Scientist: The target is a large polyvalent protein associated domain-containing protein from Halodesulfovibrio, possibly just one domain of it, and the site is a mostly helical surface.

The target sequence is: MHDCYIRIKGIEYNVLRTDVEHPSAKDREKYCKVVRTALQEAFPHADILVTNTDEPERIRFITDGTTLADSWVHEHGNHEVRTISRVAWEEALEEDRKNAAACDRL

The starting design, a 91-residue minibinder, is: QNSEQAAALRAAASFMLRSFRRLIRVVGRRQPRGGSRRGRLRRLMRIVAHSIRHNMSLLAPLVHSRRELRRLLQQFEQHIERQVERELRRQ

Predicted starting complex, target first:
Amino acid sequence: MHDCYIRIKGIEYNVLRTDVEHPSAKDREKYCKVVRTALQEAFPHADILVTNTDEPERIRFITDGTTLADSWVHEHGNHEVRTISRVAWEEALEEDRKNAAACDRL
Amino acid sequence: QNSEQAAALRAAASFMLRSFRRLIRVVGRRQPRGGSRRGRLRRLMRIVAHSIRHNMSLLAPLVHSRRELRRLLQQFEQHIERQVERELRRQ
């Protein structure tokens, strides 16, 4: 009954400048760290690589292949990774806003 | 009838349910602390519902009828609501 089971063994995410709200080199590096942590939570047994490079954006999945088309796994996985990344980054930005507000009061 | 297509549908459904569980866990843990439990539930369900709609478009070619697709959607929604409730109670 598990003949068509899909297991994600790794995720490679090349971050593009437009993936972050403030695309400085420092912001992209923080984005990569925040997203890697969140993806590792989501996929605790997968090898997660999030790279801040000039290469075109790419989210690539390494799987224990199935009879389902690789394009279907990629399209679904893209959506999941982008959702997780967006939520994690929004959380990080909210924490920065809180910390900045607290610092200004001192 | 097609045993290969039926196996593909079961594999896709299983993969999607595991994906939804991951989303619920990760997104649920990142909810604002000051919100009400009902507000957190609604926010999380909105994010997951968007993913359900996206994945239903990928499932449509694997089913034989609009009635069968509607039945699958109802089953996913029921299962997802239970999982969201469990995750929020765990927090």

How do they meet?

Colleague: The binder's first helix lies across the site, from around the target's W72 to its E41 and E91, with the second helix alongside. The structures, like every gain, loss or tie we discuss, are computed estimates rather than measurements. Each round is compared with the baseline, the best design so far.

Scientist: What does the swap R70E do?

Colleague: It is about level by the score, so the baseline stands. Position 70 is on the binder's third helix, where neither arginine nor glutamate keeps any contact with the target, which probably explains why reversing the charge matters so little.

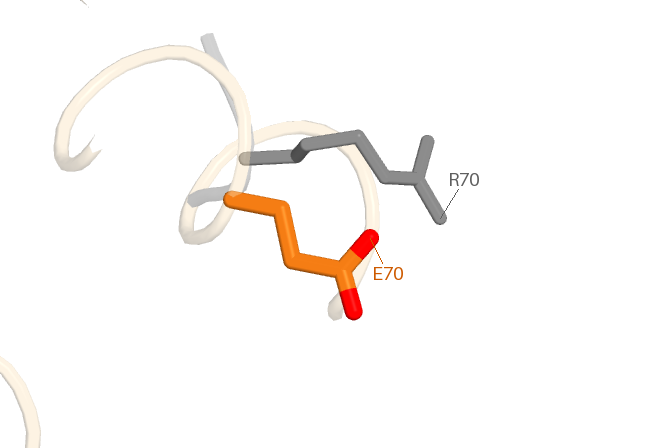
The binder's R70E swap, old side chain gray and new one orange, with no target residue (blue in these close-ups) near enough to draw. These views use one predicted model apiece and draw its polar contacts as dashes; the description keeps to bonds found in a majority of the models.

Scientist: And F15H, on the first helix?

Colleague: That is expected to hurt badly. The binder's F15 nestles among the target's I6, I8, W72, V73 and H76, and with histidine the complex cannot be modelled reliably. A smaller, more polar ring presumably suits this largely hydrophobic pocket poorly.

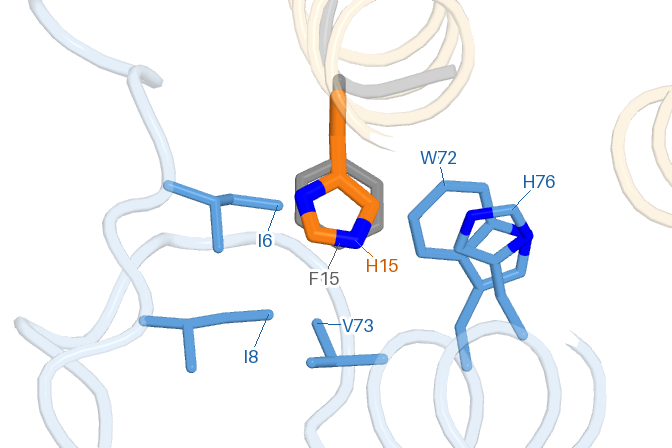
F15H with the target's I6, I8, W72, V73 and H76.

Scientist: What about R25Q together with R30L?

Colleague: The pair is far inferior by the score. On the binder's first helix, R25 hydrogen-bonds to the backbone of the target's E41 and A42, and glutamine loses those bonds. The binder's R30 lies against the target's A38, V87 and A88 and forms salt bridges with E41 and E91. Leucine keeps only V87 and A88, although the binder's P32 now meets the target's E91. The lost polar contacts are a likely cause, but neither swap can be blamed alone.

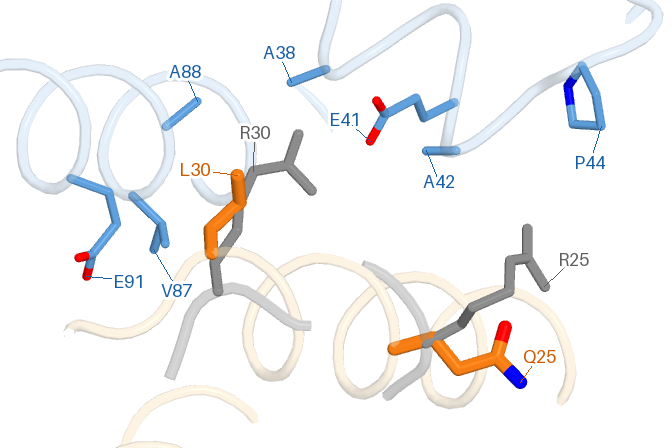
R25Q and R30L with target residues including E41, A42, V87 and E91.

Scientist: How does R22K fare?

Colleague: It is expected to hurt a great deal. From the first helix, the binder's R22 rests against the target's A42 and F43 and pairs with its E80. Lysine keeps the charge, yet the binder's placement becomes uncertain. That suggests a need for arginine's reach or its flat, hydrogen-bonding guanidinium group.

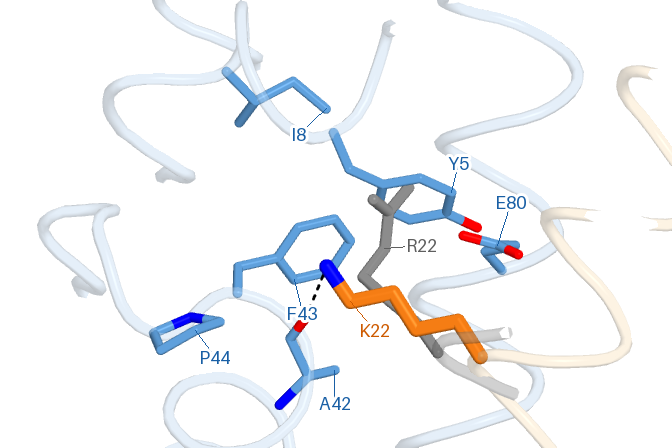
R22K with target residues including A42, F43 and E80.

Scientist: And next door, L23Y?

Colleague: By the score, it is greatly inferior. The binder's L23 sits against the target's T83, while the tyrosine variant has no dependable pose. A large, rigid ring may not fit the space that leucine fills.

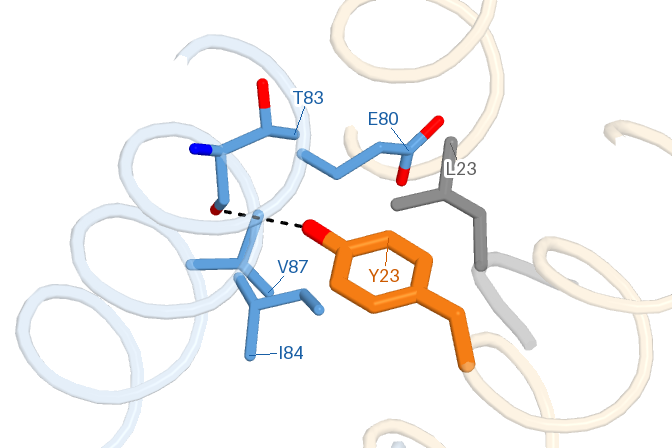
L23Y with the target's E80, T83, I84 and V87.

Scientist: Suppose L23M comes with R30K?

Colleague: Together they are expected to hurt severely. Methionine keeps the target's T83 and adds E80, but lysine only grazes its E91, and both of arginine's salt bridges vanish. The binder shifts: its V26 moves from the target's A42 to V87, its R29 pairs with the target's E91, and its N55 meets the target's W72. Its R18 and R25 lose the target's Y5 and E41, respectively. The new contacts apparently cannot replace the old, though each swap's share is unknown.

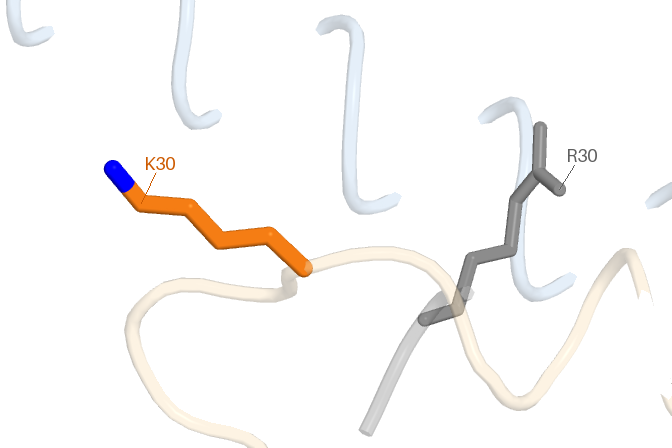
R30K in the L23M and R30K variant, with the old binder laid onto the new pose.

Scientist: What happens with A8F and R22I?

Colleague: That design is much inferior by the score and cannot be placed with confidence. The binder's A8, early in the first helix, has no lasting target contact to lose, whereas isoleucine at 22 cannot form a salt bridge with the target's E80. That fits the lysine result, but the added phenylalanine could contribute too.

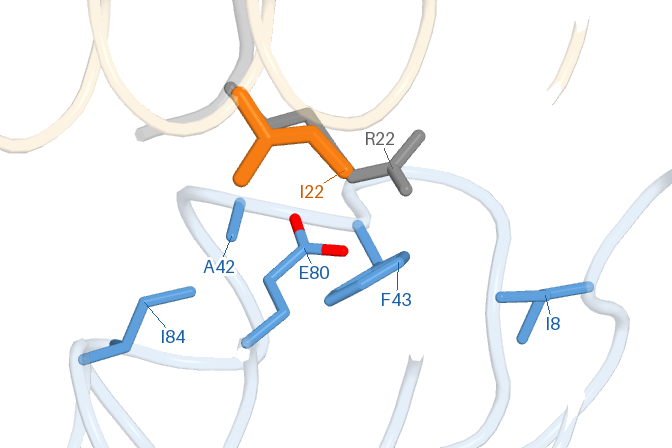
R22I with the target's I8, A42, F43, E80 and I84.

Scientist: And R30K by itself?

Colleague: On this baseline it is expected to hurt heavily, and no reliable pose emerges. Arginine spans the target's E41 and E91, and lysine's single amino group may hold that arrangement less well.

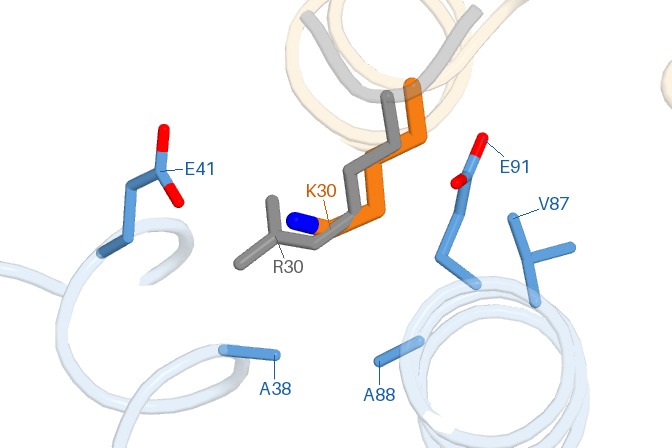
R30K with the target's A38, E41, V87, A88 and E91.

Scientist: What does A12L do?

Colleague: It comes out far inferior by the score. The binder's A12, on the first helix, lies against the target's W72, and leucine leaves the docking in doubt. Perhaps there is room for little more than a methyl group beside that ring.

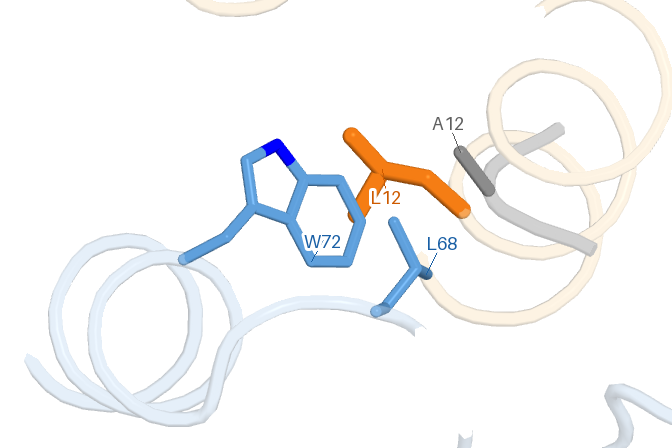
A12L with the target's L68 and W72.

Scientist: How about V27A?

Colleague: Here it is expected to hurt sharply. The binder's V27, also on the first helix, touches the target's V87, and the alanine variant finds no convincing placement. Trimming the side chain may remove hydrophobic support that this baseline needs. We still have the starting design.

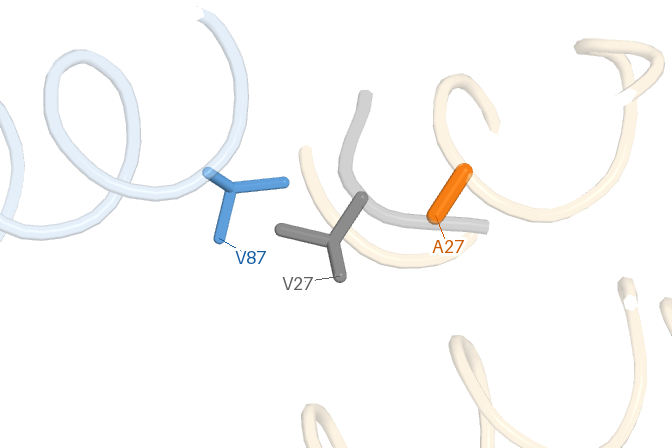
V27A with the target's V87.

Scientist: On the second helix, what about H50E?

Colleague: It is expected to help, and it joins the baseline. Histidine only brushes the target's H79, whereas glutamate forms a salt bridge with the target's R86. The binder's S51 loses its hydrogen bond to the target's H79, but the new charge pair seems to be worth more.

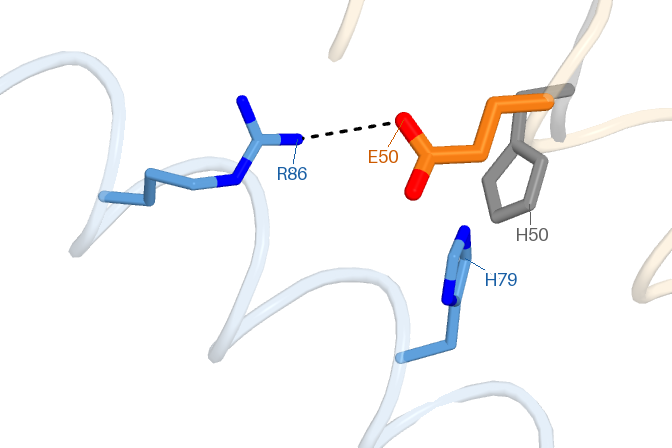
H50E with the target's H79 and R86.

Scientist: With E50 in the binder, what does R30K do?

Colleague: It is inferior by the score, plainly though not drastically, so arginine stays. Lysine now keeps the salt bridges to the target's E41 and E91 and the contacts with A38 and A88, losing only V87. The binder's E50 may steady the pose, while arginine still seems to fill this spot better.

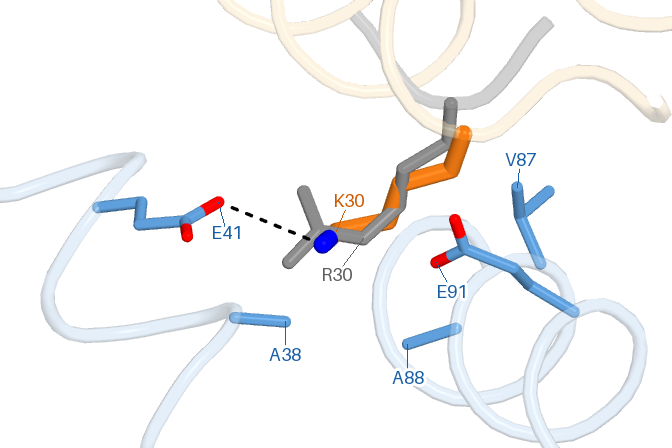
R30K in the E50 binder, with the target's A38, E41, V87, A88 and E91.

Scientist: And R10M with R22L?

Colleague: That round is expected to hurt greatly, and it leaves the pose unresolved. The binder's R10, on the first helix, has no regular partner on the target, while leucine at 22 gives up the charge that pairs with the target's E80. The swaps are not separated, but every variant lacking the binder's R22 fares badly.

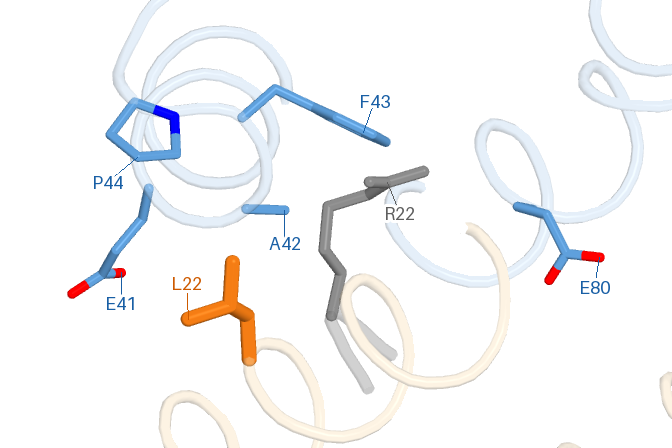
R22L with target residues including A42, F43 and E80.

Scientist: What about L23A?

Colleague: It is markedly inferior by the score, with no trustworthy pose. Alanine probably falls short of the target's T83, which leucine reaches. Taken with tyrosine, and less directly with methionine, this suggests that both size and shape count here.

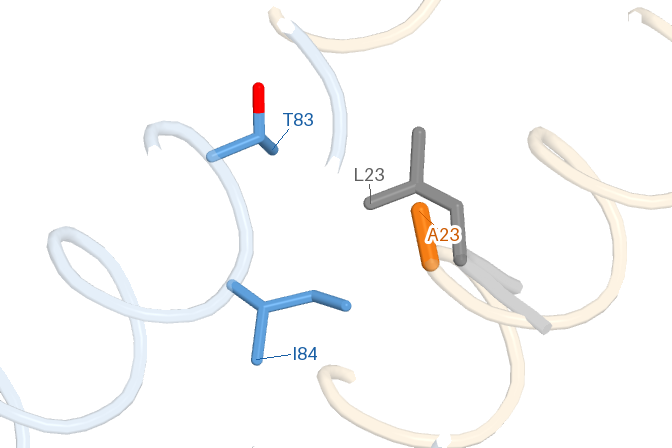
L23A with the target's T83 and I84.

Scientist: How does E50D compare?

Colleague: It is roughly tied by the score, and glutamate stays. The shorter aspartate loses the salt bridge to the target's R86 and merely skims its H79. The contacts don't explain the tie, and they caution against crediting that bridge alone for the earlier gain. Negative charge, or simply removing histidine, may be what matters.

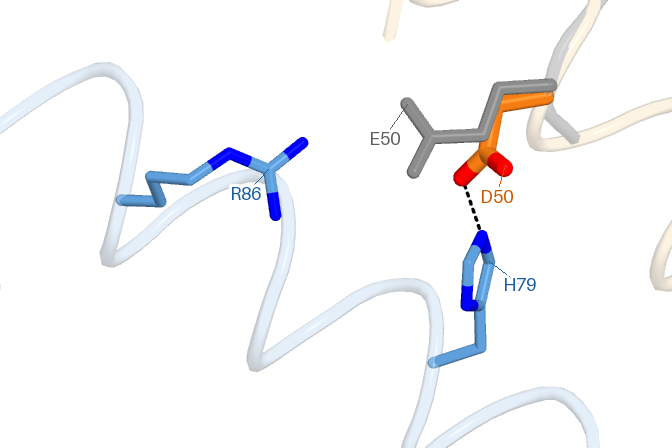
E50D with the target's H79 and R86.

Scientist: Back on the first helix, what do S14A and R18F do?

Colleague: The pair is superior by the score, and both enter the baseline. Serine touches the target's M1 and arginine just reaches its Y5, but neither replacement keeps a target contact. Elsewhere, the binder's A11, F15 and I47 gain the target's A69, G77 and V87, respectively. Its F15 leaves the target's I8 and H76, and its S19 loses a hydrogen bond to that histidine. Alanine may stabilize the helix, or the binder may seat better, but the contacts give no clear cause and neither swap can take sole credit.

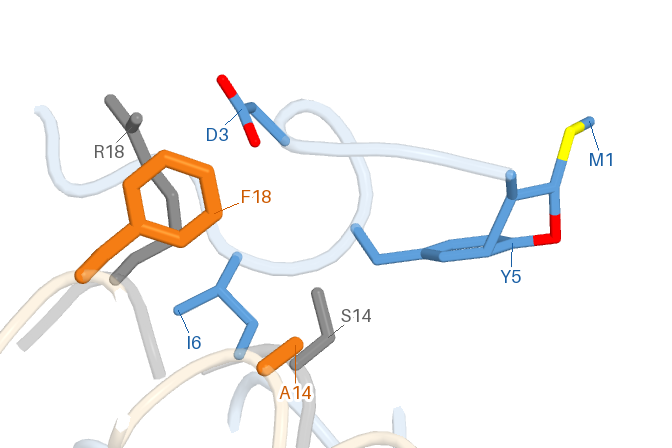
S14A and R18F with the target's M1, D3, Y5 and I6.

Scientist: And A12E with F18L?

Colleague: Those are expected to hurt badly, so the baseline holds. Glutamate still meets the target's W72, and position 18 stays free of steady contact. The three contacts gained in the previous round disappear, while the binder's R30 regains the target's V87 and its N55 hydrogen-bonds to the target's H76. A larger residue crowding the tryptophan would agree with A12L, but F18L may also matter.

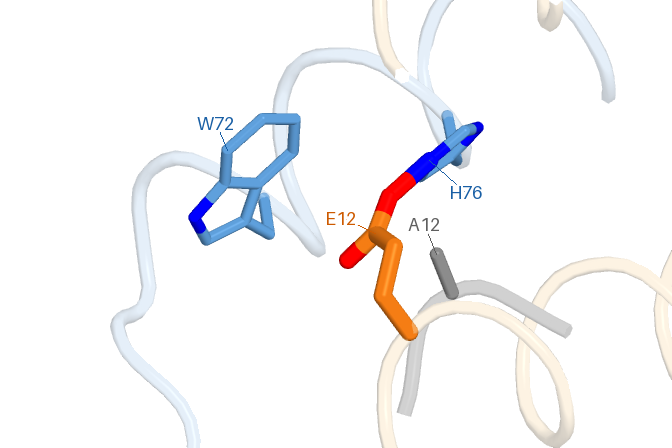
A12E with the target's W72 and H76.

Scientist: What does V27A do on this baseline?

Colleague: Now it is expected to help, and it is kept. Alanine makes only glancing contact with the target's V87, where valine rests against it, and the binder's S19 gains packing against the target's E80. With H50E, S14A and R18F present, a smaller side chain may let the helix settle differently, though the contacts don't fully explain the reversal.

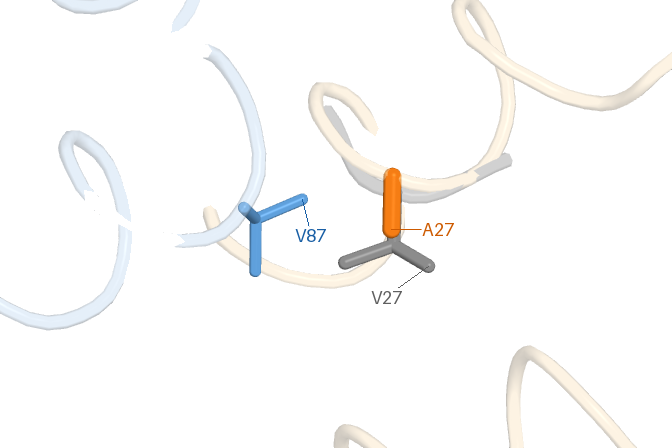
V27A in the updated binder, with the target's V87.

Scientist: Which design is best overall?

Colleague: The one carrying S14A, R18F, V27A and H50E. It is far superior to the start by the score, and its interface is predicted with confidence.

Its sequence is: QNSEQAAALRAAAAFMLFSFRRLIRVAGRRQPRGGSRRGRLRRLMRIVAESIRHNMSLLAPLVHSRRELRRLLQQFEQHIERQVERELRRQ

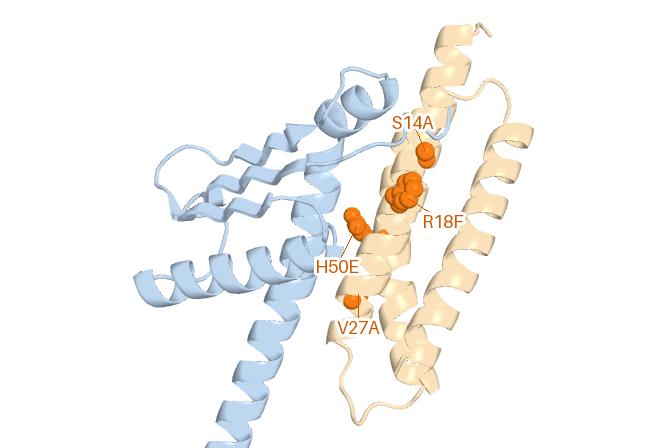
The whole final complex, target pale blue and binder pale orange, with side chains that differ from the start as orange spheres.

Scientist: So what does this target want from a binder?

Colleague: The predictions favor a first helix that combines closely fitted hydrophobic residues with arginines. That means phenylalanine at 15 for the target's I6, W72 and V73, alanine at 12 against its W72, and leucine at 23 against its T83. Arginine at 22 pairs with the target's E80, and arginine at 30 pairs with its E41 while lying against E91.

On the second helix, they favor an acidic residue at 50, near the target's H79 and R86. The final model also has the binder's R43 paired with the target's E91 and the binder's M16, L58 and L62 around the target's W72, though no swap tests those. Alanine at 14 and phenylalanine at 18 are supported as a pair, and alanine at 27 only with the other retained swaps present.

The predictions argue against histidine at 15, added bulk at 12, a much larger or smaller residue at 23, and replacing arginine at 22 or 30, even with lysine.